# Nanobody mutations at the surface of a cupin domain

A tryptophan on a short helix marks the binding site of this target, a cupin domain from Actinomycetota. Beside it lie strands lined with hydrophobic side chains and edged by acidic ones. The binder is a 123-residue nanobody. All structures and binding outcomes are predictions, with no experimental affinity data behind them.

Target: MTEILDLSRTYLHLNESGAEQLPVDDQFWERVISGALPLPGWLVAVFEFPEADDGEQGDSEMHPLGDEVHLCLSGAMSAVLEYDTGTKVIDFAAGEACQVPRGTWHRLVARQPSRIVSFTFGTGTEHRAAG

Starting nanobody: QVQLVESGGGLAQAGGSLRLSCAASGRTSSIVIYAWFRQPPGKEREFVAAGGWDGAYTYYADSVKGRFTISRDNAKNTVYLQMNSLKPEDTAVYYCAALRVPRGSPWDYTIYWGQGTQVTVSS

Backbone model:
């Protein structure tokens, strides 16, 4: 049976041959924090940036075991890649995607109101203060 | 960023009670879950209790059900753990935790931790 999904409220776990739904219901994050729901590898979800957001107030992230792709659905986005030697800024807009290789510290910037789809293999993800 | 500061720990007798507090400050608008964990001497940190930031429901480890109650004062941005019928095995450092929802990928959630408060229950 075909379903219509809101990927801002249901994450898709992509396995070898299919997609499993992980509803982000009222108790989802309780299951995550308690350890009752370990998040699986590939997850696909939609994220909204309702206004411009330079990302400096949030965290940077790094996925050690897999890659990440951000597809811009609307608006204007940048990925700020953080290296020991400095940063690199990659702009992308509606219809374009940015691939972030595993092991790369990065954060997202919305240069205007934007929506993205993220495809992330995030097992082992680490976070640190941006910058 | 979110800062969490625990208070209310100390010494208690078996069968007694303590109430722990955790004050949250900073960018709390994206927090969806508050929780308590504890680390007994020589053991790994273990889950104790969690509740929604909006107060909708609570969830407890089996070892504390019926004895501990998690709650929140929305006006004070403060989370509480009421610990009743204390046992010596409740002796641990208790940590307050808060979970921030992801911003740009499902893996971009963050758990903020307090510094911990010692609870010692004598027999």
């Amino acid at each position: 049976m075909t379903e219509i999904l809101d990927l801002s409220r249901t994450y898709l776990h992509l396995n070898e041959s299919g997609a499993e739904q992980l509803p982000v219901d009222d108790q989802f994050w309780e299951r995550v924090i308690s350890g009752a729901l370990p998040l699986p590898g590939w997850l696909v979800a939609v994220f909204e940036f309702p206004e411009a957001d330079d990302g400096e107030q949030g965290d940077s992230e790094m996925h050690p075991l897999g890659d990440e792709v951000h597809l811009c659905l609307s608006g204007a986005m940048s990925a700020v890649l953080e290296y020991d030697t400095g940063t690199k800024v990659i702009d992308f807009a509606a219809g374009e995607a940015c691939q972030v290789p595993r092991g790369t510290w990065h954060r997202l910037v919305a240069r205007q109101p934007s929506r993205i789809v993220s495809f992330t293999f995030g097992t082992g993800t680490e976070h640190r203060a941006a910058g | 960023q979110v800062q969490l500061v625990e208070s209310g720990g100390g010494l208690a007798q078996a069968g007694g009670s303590l109430r722990l507090s955790c004050a949250a400050s900073g960018r709390t608008s994206s927090i969806v879950i508050y929780a308590w964990f504890r680390q007994p001497p020589g053991k790994e940190r273990e889950f104790v209790a969690a509740g929604g930031w909006d107060g909708a429901y609570t969830y407890y480890a089996d070892s504390v059900k019926g004895r501990f109650t998690i709650s929140r004062d929305n006006a004070k941005n403060t989370v509480y753990l009421q610990m009743n019928s204390l046992k010596p095995e409740d002796t641990a450092v208790y940590y307050c935790a808060a979970l921030r929802v992801p911003r740009g990928s499902p893996w971009d959630y963050t758990i903020y931790w307090g510094q911990g408060t010692q609870v010692t229950v004598s027999s």

Numbering is sequential along each chain, not an antibody scheme. Initially, the binder's CDR1 and CDR2 loops meet the target helix spanning Trp29 to Ser34, while CDR3 reaches from that helix across the strands. Each step mutates the best design so far.

1. With Y57S in CDR2 and G104S and D108S in CDR3, the binder is predicted to perform better against the target than the starting design. Ser57 trades the tyrosine's broad contact for a hydrogen bond to target Glu30. Ser104 keeps the backbone hydrogen bond to target Ser118 and adds contact with target Leu108. D108S removes a negative charge near target Glu61, plausibly relieving repulsion. The credit cannot be divided, and all three are carried forward.

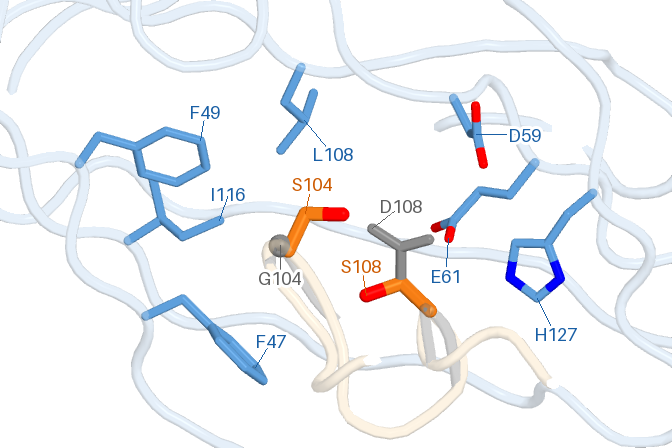
G104S and D108S near target Phe47, Glu61, Leu108 and His127, with old side chains gray, new ones orange and target residues blue. In every panel, a dashed line is a polar contact in that particular model; only those that persist from model to model count as bonds in the text.

2. Relative to the best design so far, G52L in CDR2 with S104T and T110V in CDR3 makes a poorer predicted binder. Thr104 adds contact with target Phe49, and Val110 with target His127. However, binder Ala50 and Thr58 lose target Glu30 and Gln27, respectively, which suggests that the bulky Leu52 unsettles CDR2. The set is dropped.

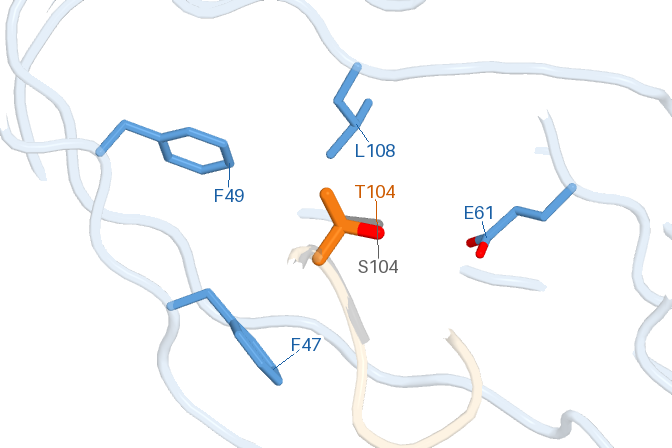
S104T with target Phe47, Phe49, Glu61 and Leu108.

3. The CDR3 pair R103S and S108I greatly hurts predicted binding. Arg103 only grazes target Phe47 and Phe49, and serine makes no lasting contact. Ile108 presses against target Glu61, His63, Thr125 and His127, a polar setting for a hydrophobic branch. The binder shifts, and its Pro102 leaves target Trp29 and Phe47. Neither mutation is kept.

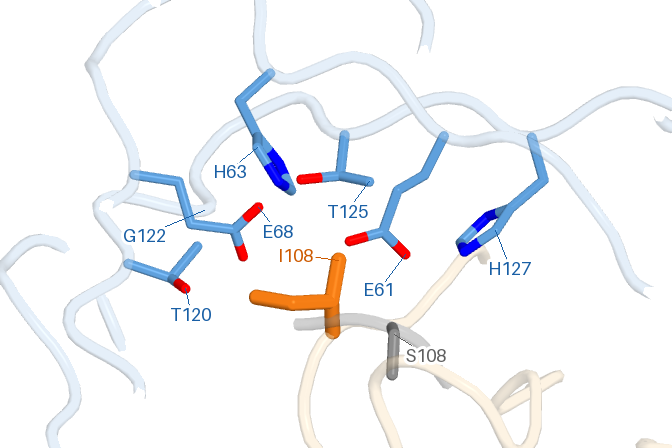
S108I among target Glu61, His63, Thr125 and His127.

4. The form with R103H and S104K, both in CDR3, is predicted to perform far worse. His103 only brushes target Leu108, while Lys104 loses the serine's contact with that leucine and its backbone bond to target Ser118. A long, charged side chain probably fits poorly among these hydrophobic strand residues. Both are discarded.

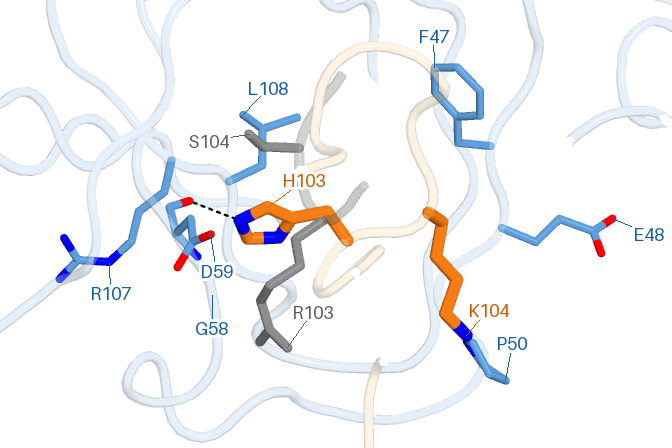
S104K and R103H near target Phe47, Asp59 and Leu108, with the old binder laid onto the new pose.

5. G52S in CDR2 and W107Y in CDR3 together make a better predicted binder. Residue 52 goes from faint contact with target Glu30 to a backbone hydrogen bond. Tyr107 occupies the tryptophan's pocket, between target Leu39, Leu43 and Thr120, and hydrogen-bonds to the target backbone from Leu39 to Gly41. An aromatic ring with a polar tip appears well suited to a nonpolar pocket rimmed by backbone. Both are carried forward.

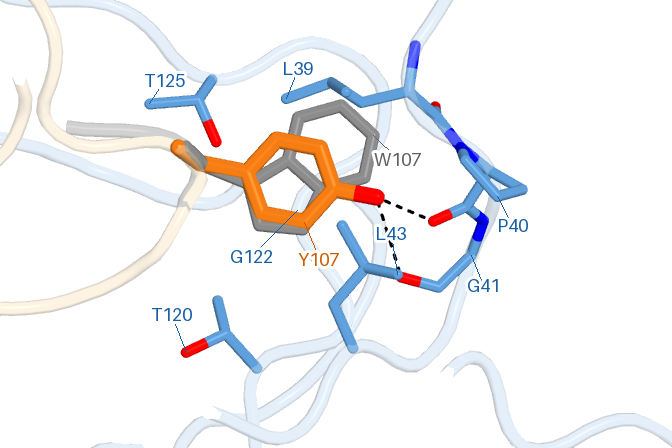
W107Y with target Leu39, Pro40, Gly41, Leu43 and Thr120.

6. Combining Y59Q in CDR2 with S105L in CDR3 sharply hurts predicted binding. Tyr59 lies along target Glu30, Arg31, Ser34 and Ala36, a surface that glutamine scarcely reaches. Leu105 cannot make the serine's hydrogen bond to target Glu68 and also loses target Thr120. Either loss could account for the decline, and the pair is dropped.

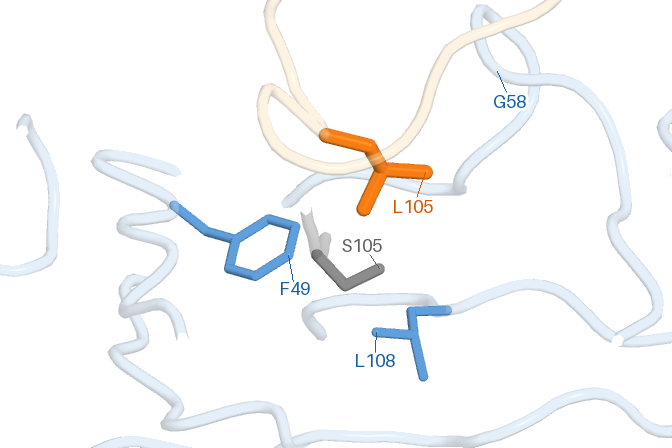
S105L near target Phe49, Gly58 and Leu108, with the old binder laid onto the new pose.

7. The form carrying S57G in CDR2 and Y109R and T110S in CDR3 is predicted to perform worse. Gly57 gives up the hydrogen bond to target Glu30. Arg109 retains the tyrosine's contacts with target Trp29 and Val32, and Ser110 gains a hydrogen bond to target Asp59. The contacts explain the result only partly, although a charge on that hydrophobic patch may be costly. None is kept.

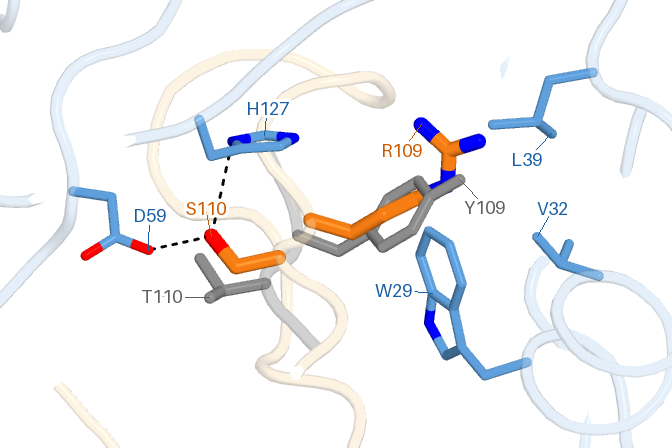
Y109R and T110S with target Trp29, Val32, Leu39, Asp59 and His127.

8. G51N in CDR2 with V101I and Y107I in CDR3 makes a far poorer predicted binder. Asn51 has no stable target contact, and Ile101 rests more fully on target Trp29. Ile107 loses the tyrosine's hydrogen bonds and moves toward target Tyr11, Ala45 and Phe47 as the binder shifts. Losing the aromatic anchor is a likely cause, and the set is dropped.

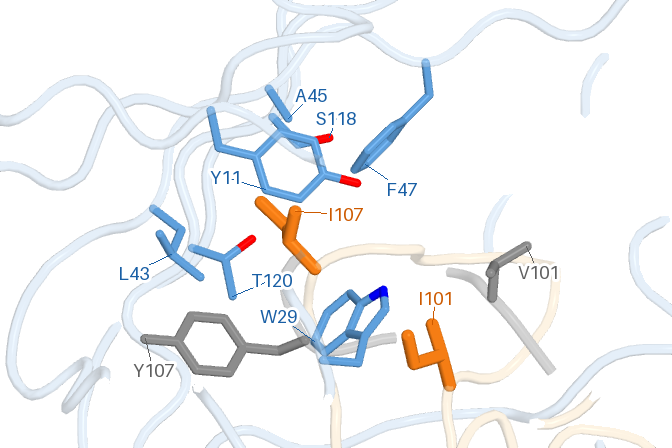
Y107I and V101I with target Tyr11, Trp29, Leu43, Ala45 and Phe47.

9. The CDR3 mutations R103S, S105T and S108A greatly hurt predicted binding. Arg103, which in the best design so far forms a salt bridge with target Asp53, gives way to a serine with no lasting contact. Thr105 loses target Glu68 and Thr120, while Ala108 touches target Glu61 as lightly as serine does. The binder shifts, perhaps because CDR3 lacks these polar tethers. All three are discarded.

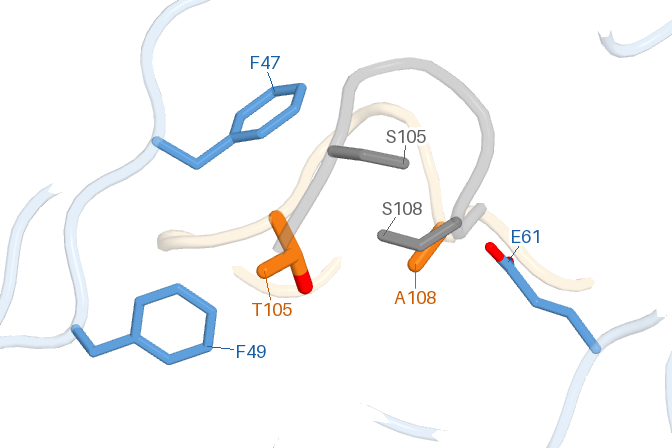
S105T and S108A near target Phe47, Phe49 and Glu61, with the old binder laid onto the new pose.

10. The CDR2 variant with G51T, S52Y and Y59R is predicted to perform worse. Thr51 makes no stable contact, but Tyr52 hydrogen-bonds to target Glu30 and the Asp26 backbone, and Arg59 forms a salt bridge with that same glutamate. These gains apparently fail to offset the loss of Tyr59's coverage of target Arg31, Ser34 and Ala36. None is kept.

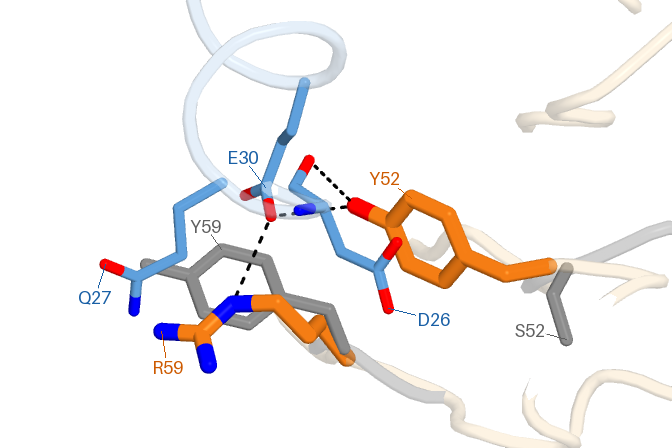
Y59R and S52Y with target Asp26, Gln27 and Glu30, with the old binder laid onto the new pose.

11. Y59F in CDR2 with S104G and S108T in CDR3 makes a far poorer predicted binder. The binder shifts, and Phe59 moves from the tyrosine's site toward target Asp26 and Gln27. Gly104 loses target Leu108, and its backbone bonds to target Tyr11 instead of Ser118. Thr108, like serine, makes only light contact. The hydroxyls at 59 and 104 may help position their loops. The set is dropped.

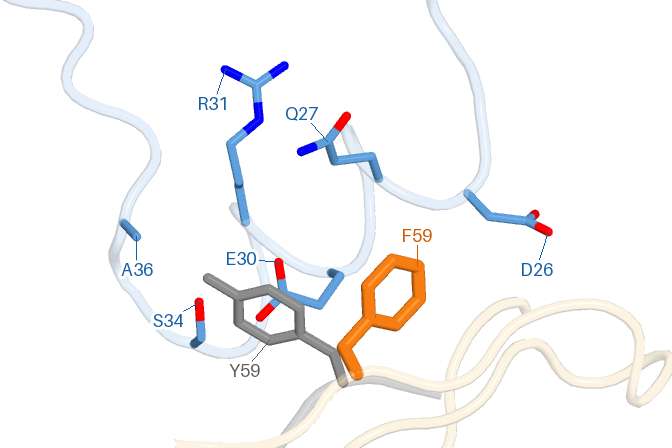
Y59F with target Asp26, Gln27, Glu30, Arg31, Ser34 and Ala36.

12. The combination of I33V in CDR1, D54G in CDR2 and P102G in CDR3 helps predicted binding. Val33 preserves contact with target Trp29, Glu30 and Ile33, and residue 54 has no stable contact before or after. Gly102 largely surrenders the proline's contacts with target Trp29 and Phe47, yet binder Arg103 settles against target Phe49, and binder Ser105 and Ser108 hydrogen-bond to target Glu61. Added flexibility may let CDR3 seat better, and removing an aspartate may suit this acidic target. All three are carried forward.

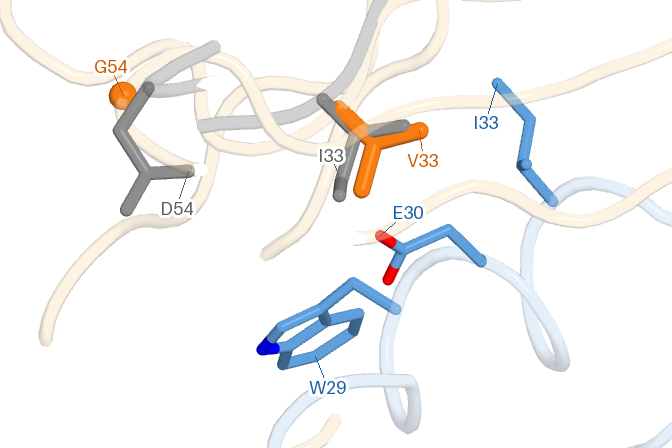
I33V and D54G, shown with target Trp29, Glu30 and Ile33.

13. The form with R100Y and I111M in CDR3 is predicted to perform on a par with the best design so far. Tyr100 loses the arginine's salt bridge to target Asp59, suggesting that this bridge is dispensable. Met111 keeps the contact with target Ile33, although binder Val33, Ala35 and Phe37 lose theirs. Neither is adopted.

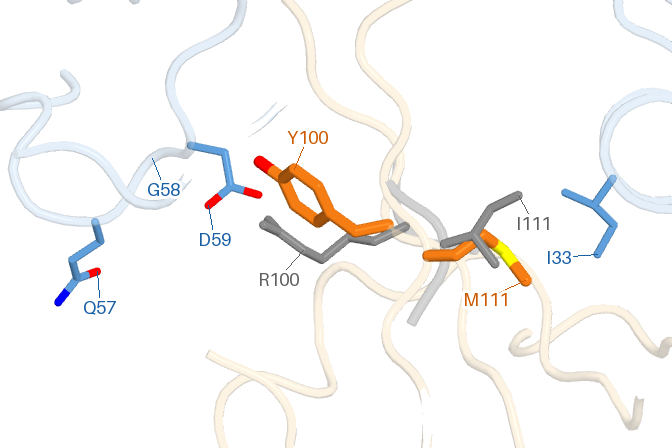
R100Y and I111M with target Ile33, Gln57 and Asp59.

14. S57Y in CDR2 with Y109S in CDR3 makes a far poorer predicted binder. The restored Tyr57 lies against target Asp26 and lacks the serine's hydrogen bond to target Glu30. Ser109 still touches target Trp29 but loses target Val32, Leu39 and the backbone bond to His127. Serine is probably too small to cover this hydrophobic patch. Both are discarded.

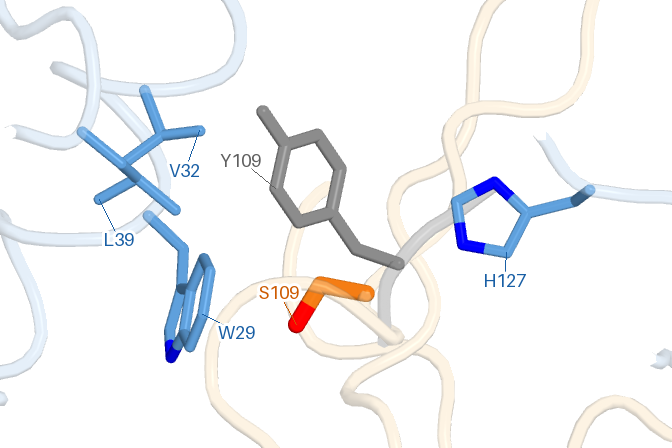
Y109S with target Trp29, Val32, Leu39 and His127.

15. The CDR2 mutations G51A, S57W and Y59T hurt predicted binding. Ala51 makes no stable contact. Trp57 covers target Gln27 and Glu30 and bonds to the Asp26 backbone, but loses the serine's bond to the glutamate. Thr59 reaches only target Glu30, leaving Arg31 and Ser34 without the tyrosine ring. Moving bulk from 59 to 57 seems a poor match for the helix, and none is kept.

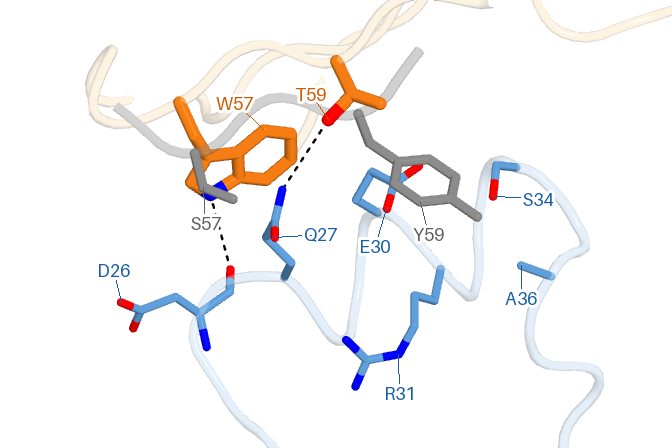
Y59T and S57W with target Asp26, Gln27, Glu30, Arg31 and Ser34.

16. S52A and W53V in CDR2 with T110E in CDR3 make an equivalent predicted binder. Ala52 keeps the backbone bond to target Glu30, so the serine hydroxyl appears unnecessary, and residue 53 has no stable contact in either form. Glu110 exchanges a hydrogen bond to target Asp59 for a like-charge approach and gains contact with target His127. The contacts do not clearly explain why this is tolerated. The set is not adopted.

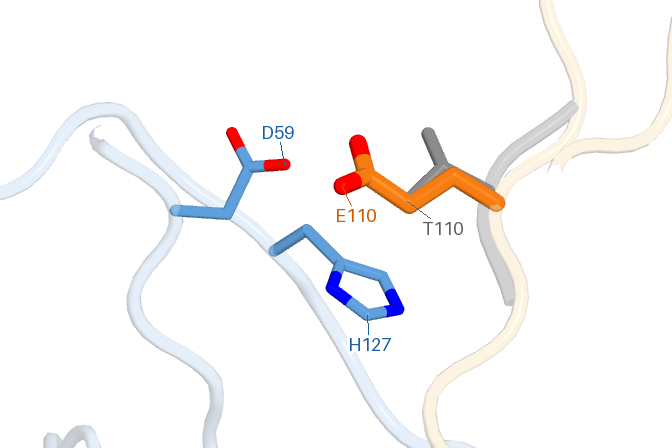
T110E with target Asp59 and His127.

The best design overall comes from step 12 and is predicted to bind far better than the start, with a confidently modelled interface. It carries I33V, G52S, D54G, Y57S, P102G, G104S, W107Y and D108S.

Final nanobody: QVQLVESGGGLAQAGGSLRLSCAASGRTSSIVVYAWFRQPPGKEREFVAAGSWGGASTYYADSVKGRFTISRDNAKNTVYLQMNSLKPEDTAVYYCAALRVGRSSPYSYTIYWGQGTQVTVSS

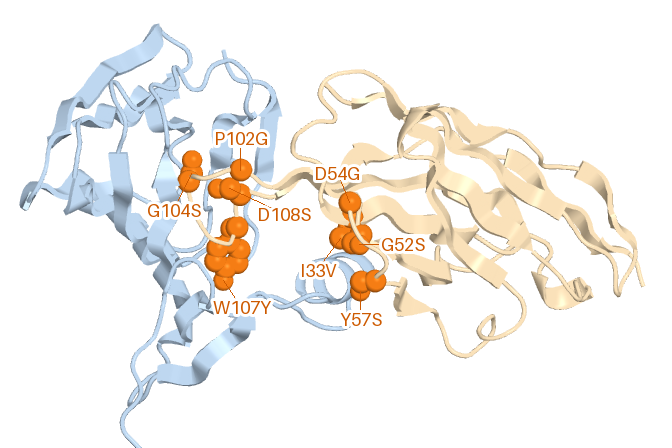
The final complex, with the target pale blue, the binder pale orange and side chains that differ from the start as orange spheres.

Because every step changes several residues, preferences at single positions remain inferences. At the target helix, the predictions favor hydrophobic cover for Trp29 and Ile33, supplied by binder Val33, Leu99, Val101, Tyr109 and Ile111. They also favor Tyr59 lying along the helix, with Gly51, serine or alanine at 52, and Ser57 bonding to target Glu30.

Across the target strands, the predictions favor binder Pro106 on the hydrophobic floor and an aromatic hydrogen-bond donor at 107, with tyrosine in the best design. Glycine at 102, arginine at 103 and small, polar serines at 104, 105 and 108 complete the loop. They disfavor bulk at 52 or 57, a negative charge at 108 beside target Glu61, and replacement of binder Tyr59, Arg103 or Tyr109. Extra contacts are not expected to help when they come at the cost of these anchors.